Scientist: The target is ClpS, the ATP-dependent Clp protease adapter protein from Gammaproteobacteria: MSNLELFRLSLEKEGEEQEGDLDVAVVPEKTRLAPPPMYQVLLLNDDFTPMDFVVEVLGKFFSMPEEKATQIMLMVHTQGKAVCGVYSKDVAETKAQQVNEYSRENDHPLLCKTEKAN

The starting binder is a nanobody, numbered sequentially along its chain: QVQLVESGGGSVQAGGSLRLSCAASGSTSSIKILGWFRQAPGKEREGVAALTTRYGVTYYANSVKGRFTVSLDNAKNTVYLQMNSLKPEDTALYYCAAALTSYSSALDPGIYDYWGQGTQVTVSA

The two are predicted to dock like this:
């Protein structure tokens, strides 16, 4: 099961608004709070970032054991990109920023970005 | 501080096979990629095959896929290039090379830090 599928199974989509607003004694419906949207964090392949560095980044910022980090690095290499994790918007953006800052501190162009999971 | 010595070159008829060897010595634990390159007269040096020492990923030029196989014997620090179904266009001076950084562009000669002196492969029609 992918990380995205796991996080989607933990979120439930609720029914939508039904009645139109009426002109007579309209009482606002209690707002149904949809679960917050989830964001996936992606690594993108490039020709200049060493594979060892990508494995290090996955371990450091996504808590992946070496075997998993290697598998994700190979997906980045062979497929051009791979999902590293799925988080709330603020957490995903923070993780992407941390990876990008760490990569630039080490003189690598590795790009980490966020995308809405659906 | 890495030395690379190729062997196994020679002359063979089209359709034949050869196995090239490249013995690495010196600071071999620092080697991240081992590659085979070739250069025919009047042509640029081109990547043929490579492998990453840690991850076992192999790379092949489109012109050799299915015919050539790169492999590594870690105990002997020796990389091999098994060349089958050889064609006259495979005639070239073959070089072994080592890179100390695991870049994904493994068939690009520009990432390589150490080079062997080459071994000639000649394939006659």
């Amino acid at each position: 099961m992918s990380n995205l599928e796991l996080f989607r199974l933990s979120l439930e989509k609720e029914g939508e608004e039904q009645e139109g607003d009426l002109d007579v004694a309209v009482v606002p419906e209690k707002t149904r709070l949809a679960p917050p949207p989830m964001y996936q964090v992606l690594l993108l392949n490039d020709d200049f970032t060493p594979m060892d560095f990508v494995v290090e980044v996955l371990g450091k910022f996504f808590s992946m054991p070496e075997e998993k980090a290697t598998q994700i690095m190979l997906m980045v290499h062979t497929q051009g990109k791979a999902v590293c994790g799925v988080y709330s918007k603020d957490v995903a953006e923070t993780k992407a920023q941390q990876v990008n800052e760490y990569s630039r501190e080490n003189d690598h162009p590795l790009l980490c970005k966020t995308e809405k999971a659906n | 501080q890495v030395q690379l010595v190729e062997s196994g070159g020679g002359s063979v008829q089209a359709g034949g096979s050869l196995r090239l060897s490249c013995a690495a010595s010196g600071s071999t634990s620092s080697i991240k990629i081992l590659g085979w390159f070739r250069q025919a007269p009047g042509k640029e040096r081109e990547g043929v095959a490579a492998l990453t020492t840690r991850y076992g990923v192999t790379y092949y030029a489109n012109s050799v896929k299915g015919r050539f196989t790169v492999s590594l014997d870690n105990a002997k620090n020796t990389v091999y290039l098994q060349m089958n179904s050889l064609k006259p266009e495979d005639t070239a001076l073959y070089y072994c090379a080592a890179a100390l950084t695991s870049y994904s562009s493994a068939l690009d000669p520009g990432i390589y830090d150490y080079w062997g002196q080459g071994t000639q492969v000649t394939v006659s029609a």

What does the site look like?

Colleague: The target offers loop residues Asp47, Phe48 and Pro50, beside a helical surface that includes Met51, Asp52, Val55, Glu66, Thr70, Met73, Leu74 and His77. The binder's CDR3 lies along the loop, CDR2 meets the helices, and CDR1 contributes a salt bridge. All structures and binding effects here are computational predictions, with no measurements behind them.

Scientist: The first round is S102W/Y103V, in CDR3. What do those residues touch?

Colleague: The binder's Ser102 hydrogen-bonds to the backbone of target Met51 and Asp52, and its Tyr103 rests on target Phe48 and Pro50. The pair is computed to be strongly unfavorable. No reliable pose emerges, and either mutation could be responsible.

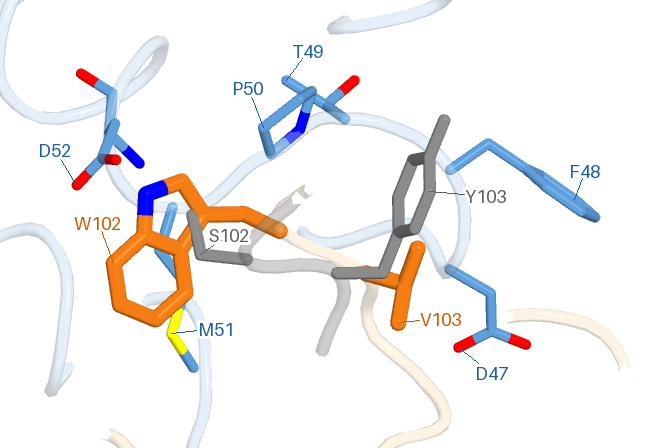
S102W/Y103V laid onto the earlier pose near target Phe48, Pro50, Met51 and Asp52, with old side chains gray, new ones orange and target residues blue. Throughout, dashed lines are the polar contacts of just the one model drawn; only those that persist from model to model count as bonds in the text.

Scientist: What about Y103H/S104Q?

Colleague: Besides the tyrosine, this replaces binder Ser104, which touches target His77 and hydrogen-bonds to the Asp46 backbone. The variant is predicted to bind far worse, again without a dependable pose. Histidine's smaller, more polar ring may be a poor substitute, though the glutamine could also matter.

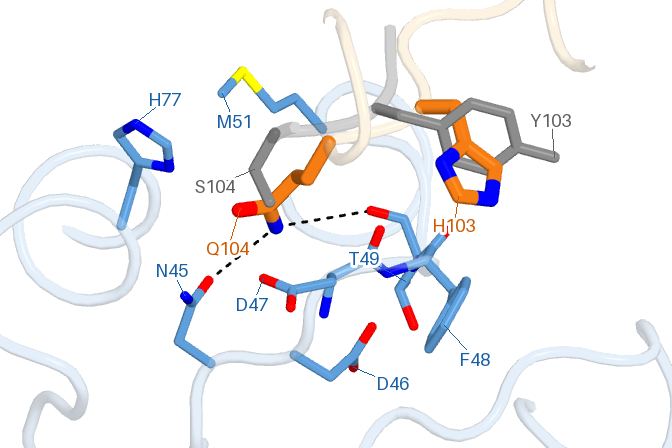
Y103H/S104Q near target Asp46, Phe48 and His77.

Scientist: And Y103G alone?

Colleague: That removes the ring lying on target Phe48 and Pro50, and it is computed to be highly unfavorable. The binder finds no settled position. Aromatic rings pack well against proline and phenylalanine, so the tyrosine probably anchors CDR3, although glycine may also loosen the loop.

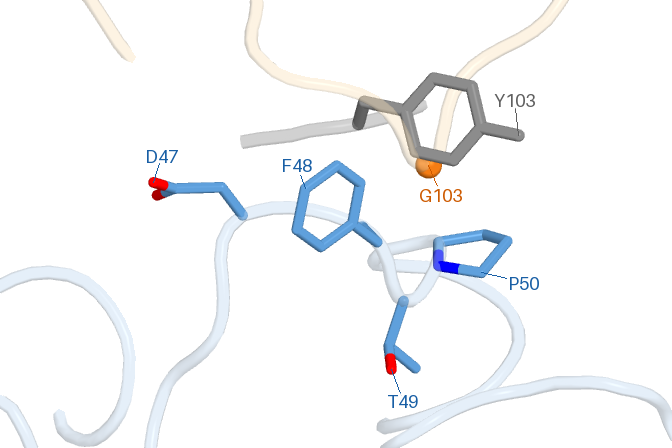
Y103G beside target Phe48 and Pro50.

Scientist: How does Y103L/S105G fare?

Colleague: Along with Tyr103, it changes binder Ser105, which touches target Asp47 and hydrogen-bonds to its backbone. Much worse binding is predicted, with an uncertain pose. Leucine may lack the flat face this patch needs, but the glycine confounds that reading. The starting sequence remains the working design.

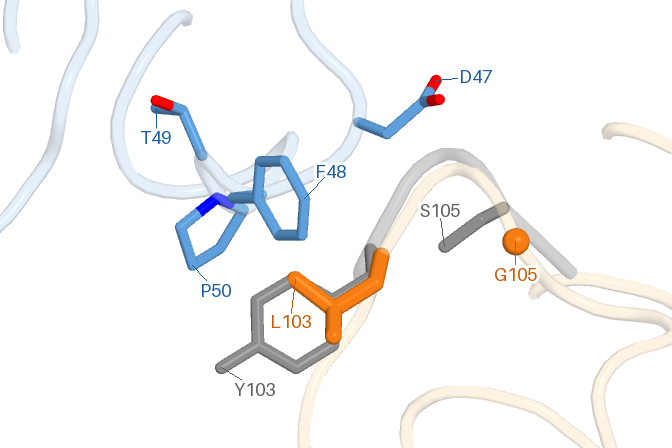
Y103L/S105G near target Asp47, Phe48 and Pro50.

Scientist: What happens with S104W?

Colleague: The serine sits by target His77 and the Asp46 backbone. Replacing it is computed to be favorable, so S104W enters the working design. The tryptophan spreads across target Met51, Met73, Leu74 and His77. Binder Thr52 also gains contact with Met51, while binder Tyr59 loses His77. Covering that largely nonpolar surface likely outweighs the lost hydrogen bonds.

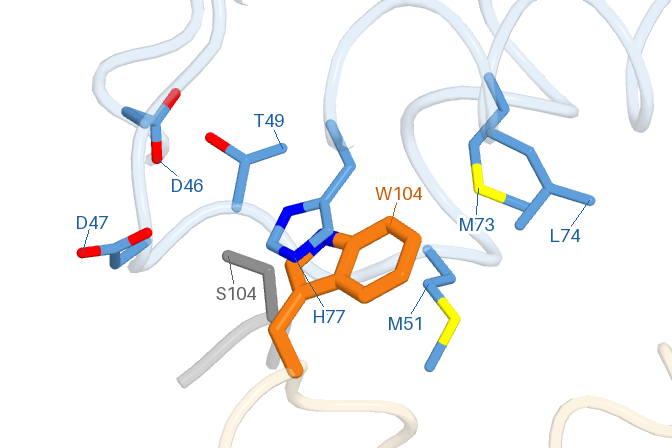
S104W among target Met51, Met73, Leu74 and His77.

Scientist: Next is S102F.

Colleague: Binder Ser102 has its hydrogen bonds to the backbone of target Met51 and Asp52, and now packs against Met51 too. The mutant is predicted to bind far worse and has no trustworthy pose. In this setting, the serine hydroxyl may be needed, or the ring may not fit.

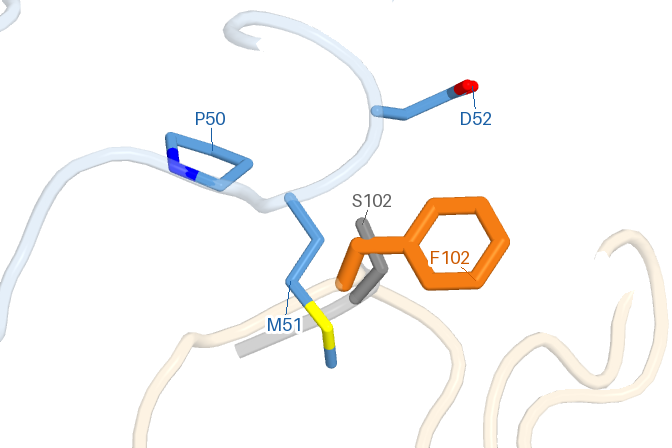
S102F beside target Pro50, Met51 and Asp52.

Scientist: What about Y55W/S105R?

Colleague: Binder Tyr55, in CDR2, covers target Met51, Asp52, Val55, Thr70 and Met73, with a hydrogen bond to Asp52. Ser105 by now has no lasting contact. This variant is predicted to bind better and becomes the working design.

Trp55 covers the same residues but hydrogen-bonds to Thr70 instead. Arg105 lies against target Asp47 and bonds to its backbone, and Trp104 also gains a hydrogen bond to Asp47, while binder Thr52 slips off Met51. The broader ring and the positive charge near an aspartate could both help.

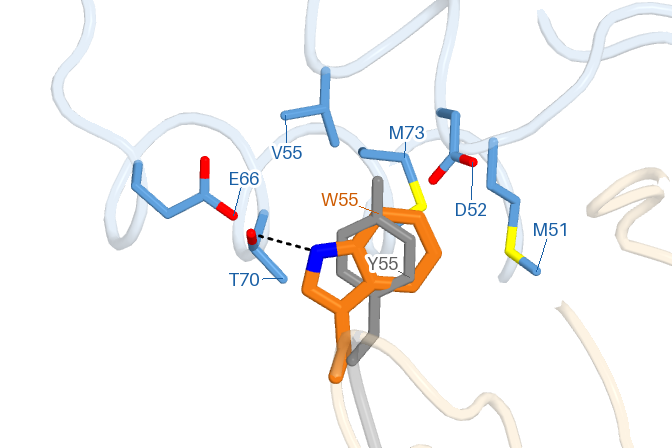
Y55W among target Met51, Asp52, Val55, Thr70 and Met73.

Scientist: And Y103K on that background?

Colleague: Here the binder's tyrosine rests on target Phe48. Lysine is computed to be very unfavorable, leaving no convincing pose. A flexible, charged chain presumably cannot replace a ring on this nonpolar patch.

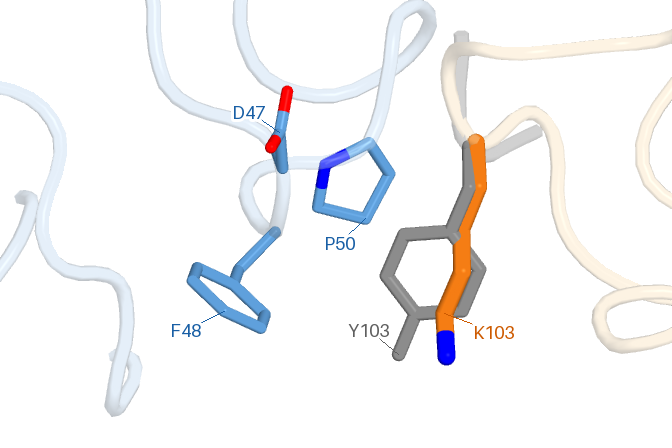
Y103K near target Asp47, Phe48 and Pro50.

Scientist: Then Y103V/R105Y?

Colleague: That replaces the ring on target Phe48 and the arginine on target Asp47. The prediction is far worse binding, with the pose unresolved. A tyrosine two positions along evidently does not compensate, though the two effects cannot be separated.

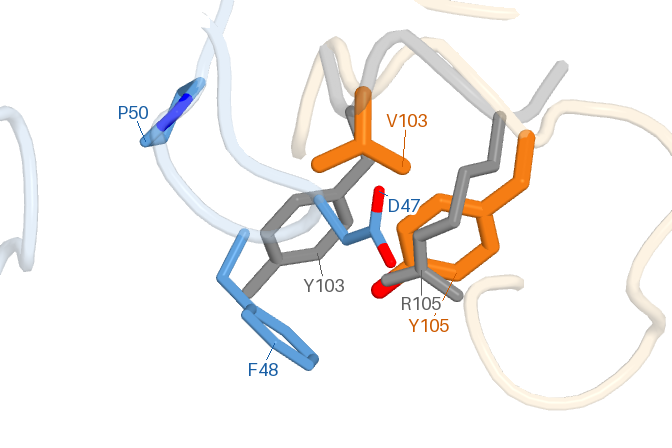
Y103V/R105Y near target Asp47, Phe48 and Pro50.

Scientist: What does S102T do?

Colleague: It adds a methyl group to the binder serine that contacts target Met51 and Asp52. This is computed to be strongly unfavorable, and no clear pose results. Threonine keeps a hydroxyl, so that group alone is not enough. Its branch may crowd the close backbone pairing. The working design stays as it is.

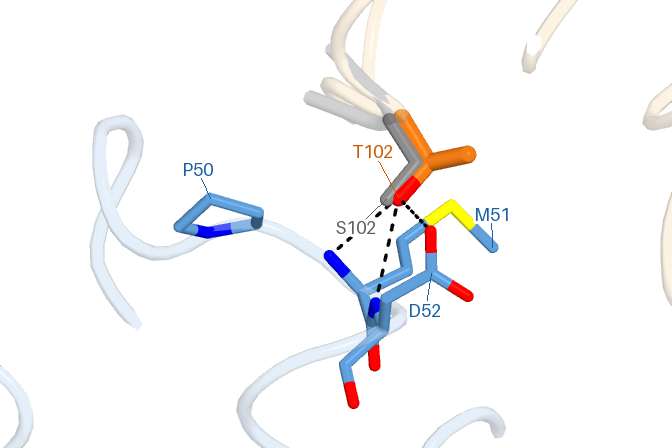
S102T beside target Pro50, Met51 and Asp52.

Scientist: Now T52F/Y59K, in CDR2.

Colleague: Binder Thr52 only grazes target Met51, and binder Tyr59 is back against target His77. Together the mutations are computed to be favorable, and both are kept. Phe52 packs against Met51, while Lys59 makes no persistent contact. Trp104 picks up packing on target Leu74 and Thr78 but loses its Asp47 hydrogen bond, and Ser102 and Arg105 lose some packing. Methionine pairs well with aromatic rings, a plausible source of the gain, though this round does not isolate it.

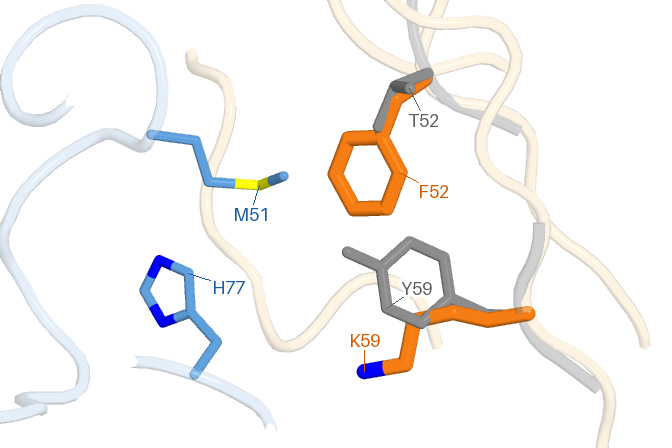
T52F/Y59K with target Met51 and His77.

Scientist: What about I33V/T101I/S102F/D108N?

Colleague: Binder Ile33 in CDR1 and Asp108 in CDR3 have no stable target contacts. Thr101 sits on target Pro50, and Ser102 bonds to the backbone of Met51 and Asp52. The combination is predicted to bind better and becomes the working design.

Ile101 stays on Pro50. Phe102 keeps the backbone-to-backbone hydrogen bond with Met51 and packs against Met51 and Asp52. Val33 and Asn108 remain out of contact. Arg105 regains its packing on Asp47, while binder Lys32 and Arg54 lose their salt bridges to target Asp52. Nonpolar packing may be making up for those charge pairs.

S102F alone was strongly unfavorable earlier, so its effect seems to depend on its surroundings. The contacts do not show which other mutation accommodates it.

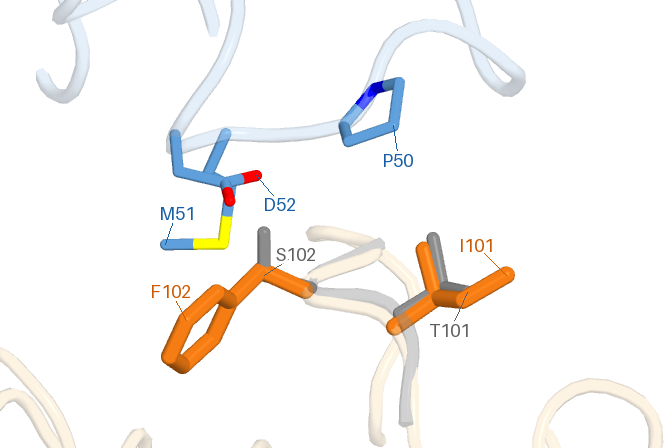
T101I/S102F beside target Pro50, Met51 and Asp52.

Scientist: How about V57Q/R105H?

Colleague: Binder Val57, in CDR2, touches target Leu74. Arg105 lies on target Asp47 and Phe48 and bonds to the Asp47 backbone. Worse binding is predicted for this pair. Gln57 still reaches Leu74, and His105 packs and hydrogen-bonds with Asp47, but it misses Phe48, and binder Tyr103 loses Pro50. The shorter histidine may support the loop less well, and polar glutamine may suit leucine poorly.

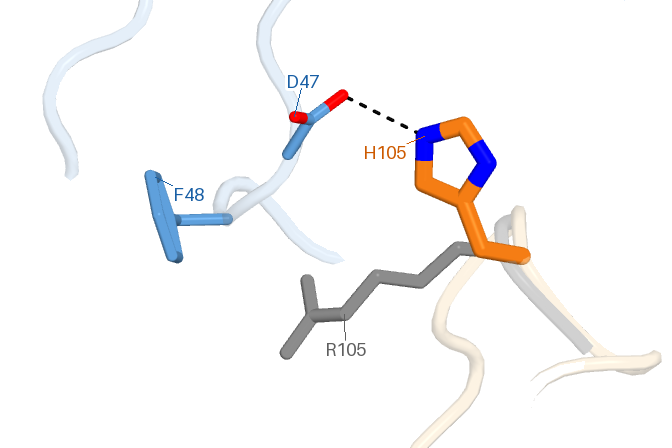
R105H beside target Asp47 and Phe48.

Scientist: And F52L/I101E?

Colleague: Binder Phe52 rests on target Met51, and Ile101 on target Pro50. The change is computed to be very unfavorable. Leu52 still touches Met51, but Glu101 puts a negative charge near target Asp52, so repulsion is a likely contributor. Binder Val57 loses Leu74 and Arg105 loses Phe48. A restored Lys32 salt bridge and a Tyr103 contact with target Thr49 do not make up for it.

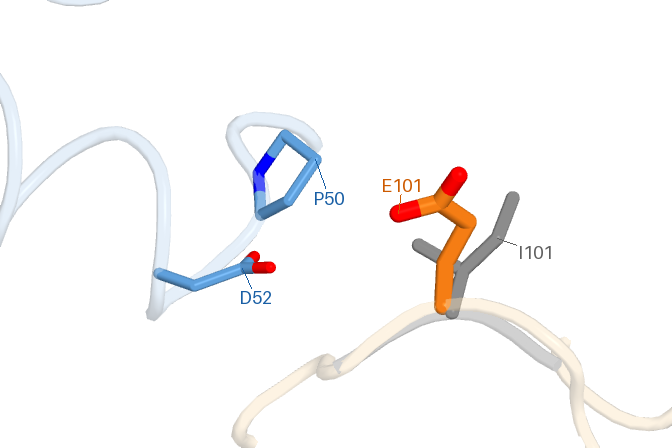
I101E near target Pro50 and Asp52.

Scientist: What about F52V by itself?

Colleague: It replaces the binder's ring on target Met51, and the variant is predicted to bind much worse. Valine makes no steady contact with the target. It is nonpolar but apparently too short, which suggests that reaching Met51 matters.

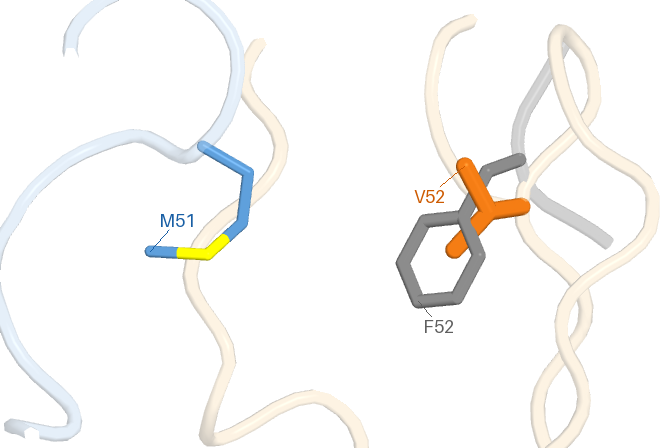
F52V beside target Met51.

Scientist: Then F52Y/F102Y?

Colleague: Both binder phenylalanines touch target Met51, and Phe102 also touches Asp52. Adding the hydroxyls is computed to be unfavorable. The tyrosines keep those contacts, but Tyr103 loses target Pro50, and Arg105 loses Phe48 and its bond to the Asp47 backbone. The hydroxyls gain no hydrogen bonds to the target and may nudge CDR3 out of place.

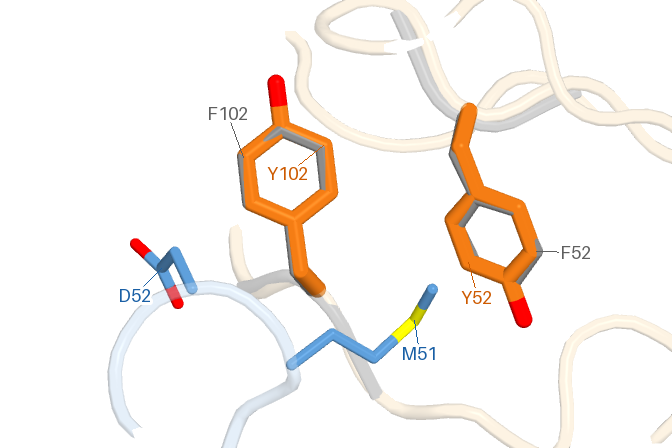
F52Y/F102Y near target Met51 and Asp52.

Scientist: What does R54S/F102L give?

Colleague: Binder Arg54, in CDR2, forms a salt bridge with target Glu66, and Phe102 lies on target Met51 and Asp52. This variant is predicted to bind far worse. Leu102 preserves the contacts and the backbone bond, but Ser54 no longer engages the target, and binder Trp104 loses Leu74. The missing salt bridge is a likely cost, possibly alongside the smaller side chain at 102.

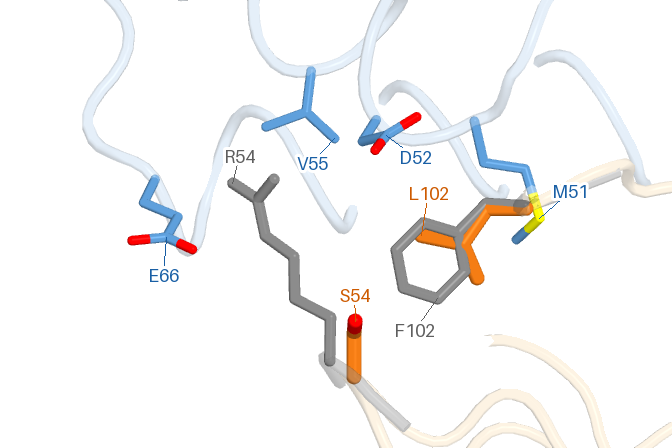
R54S/F102L near target Met51, Asp52, Val55 and Glu66.

Scientist: And F52L/F102R?

Colleague: This replaces both binder rings on target Met51, and it is computed to be unfavorable. Leu52 still touches Met51. Arg102 keeps the packing and backbone bond and adds a salt bridge to target Asp52. Binder Tyr103 gains Thr49, but Trp104 loses Leu74. The new charge pair seems not to repay the loss of two aromatic rings, so the working design is unchanged.

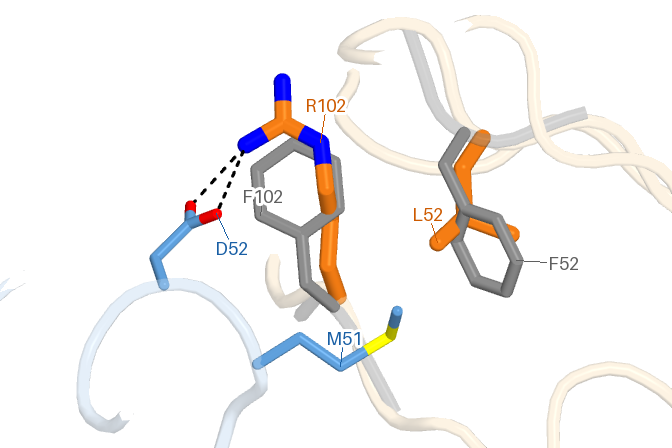
F52L/F102R near target Met51 and Asp52.

Scientist: Which design comes out best overall?

Colleague: The one carrying I33V/T52F/Y55W/Y59K/T101I/S102F/S104W/S105R/D108N. It has a confidently modelled interface and is predicted to bind far better than the start.

Its sequence is: QVQLVESGGGSVQAGGSLRLSCAASGSTSSIKVLGWFRQAPGKEREGVAALFTRWGVTKYANSVKGRFTVSLDNAKNTVYLQMNSLKPEDTALYYCAAALIFYWRALNPGIYDYWGQGTQVTVSA

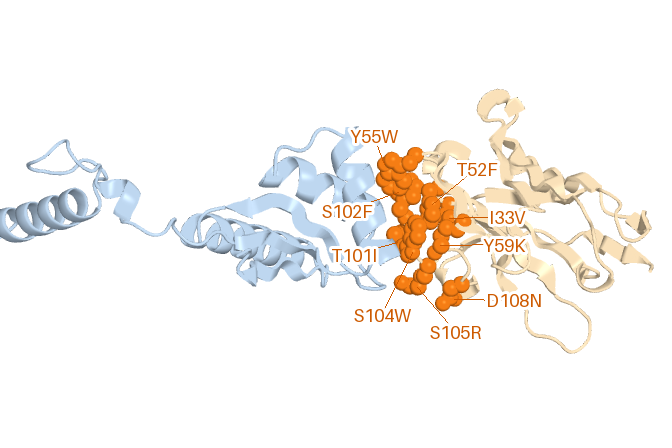
The final complex, with the target pale blue, the binder pale orange and side chains that differ from the start as orange spheres.

Scientist: So what does this target want from a binder?

Colleague: The predictions favor aromatic side chains around target Met51: the binder's Phe52, Trp55, Phe102 and Trp104, with the tryptophans extending across the helical surface. Position 102 pairs with the Met51 backbone and seems to accept a ring only in suitable surroundings. On the target's loop, they favor Tyr103 against Phe48 and Pro50, with nonpolar Ile101 alongside. Binder Val57 covers Leu74, and Arg54 and Arg105 meet the acidic Glu66 and Asp47.

They argue against replacing Tyr103, shortening binder position 52, or placing negative charge near target Asp52. Variants that drop either arginine, add hydroxyls to the two phenylalanines, or trade those rings for leucine and arginine also fare worse, though those mutations all come in pairs.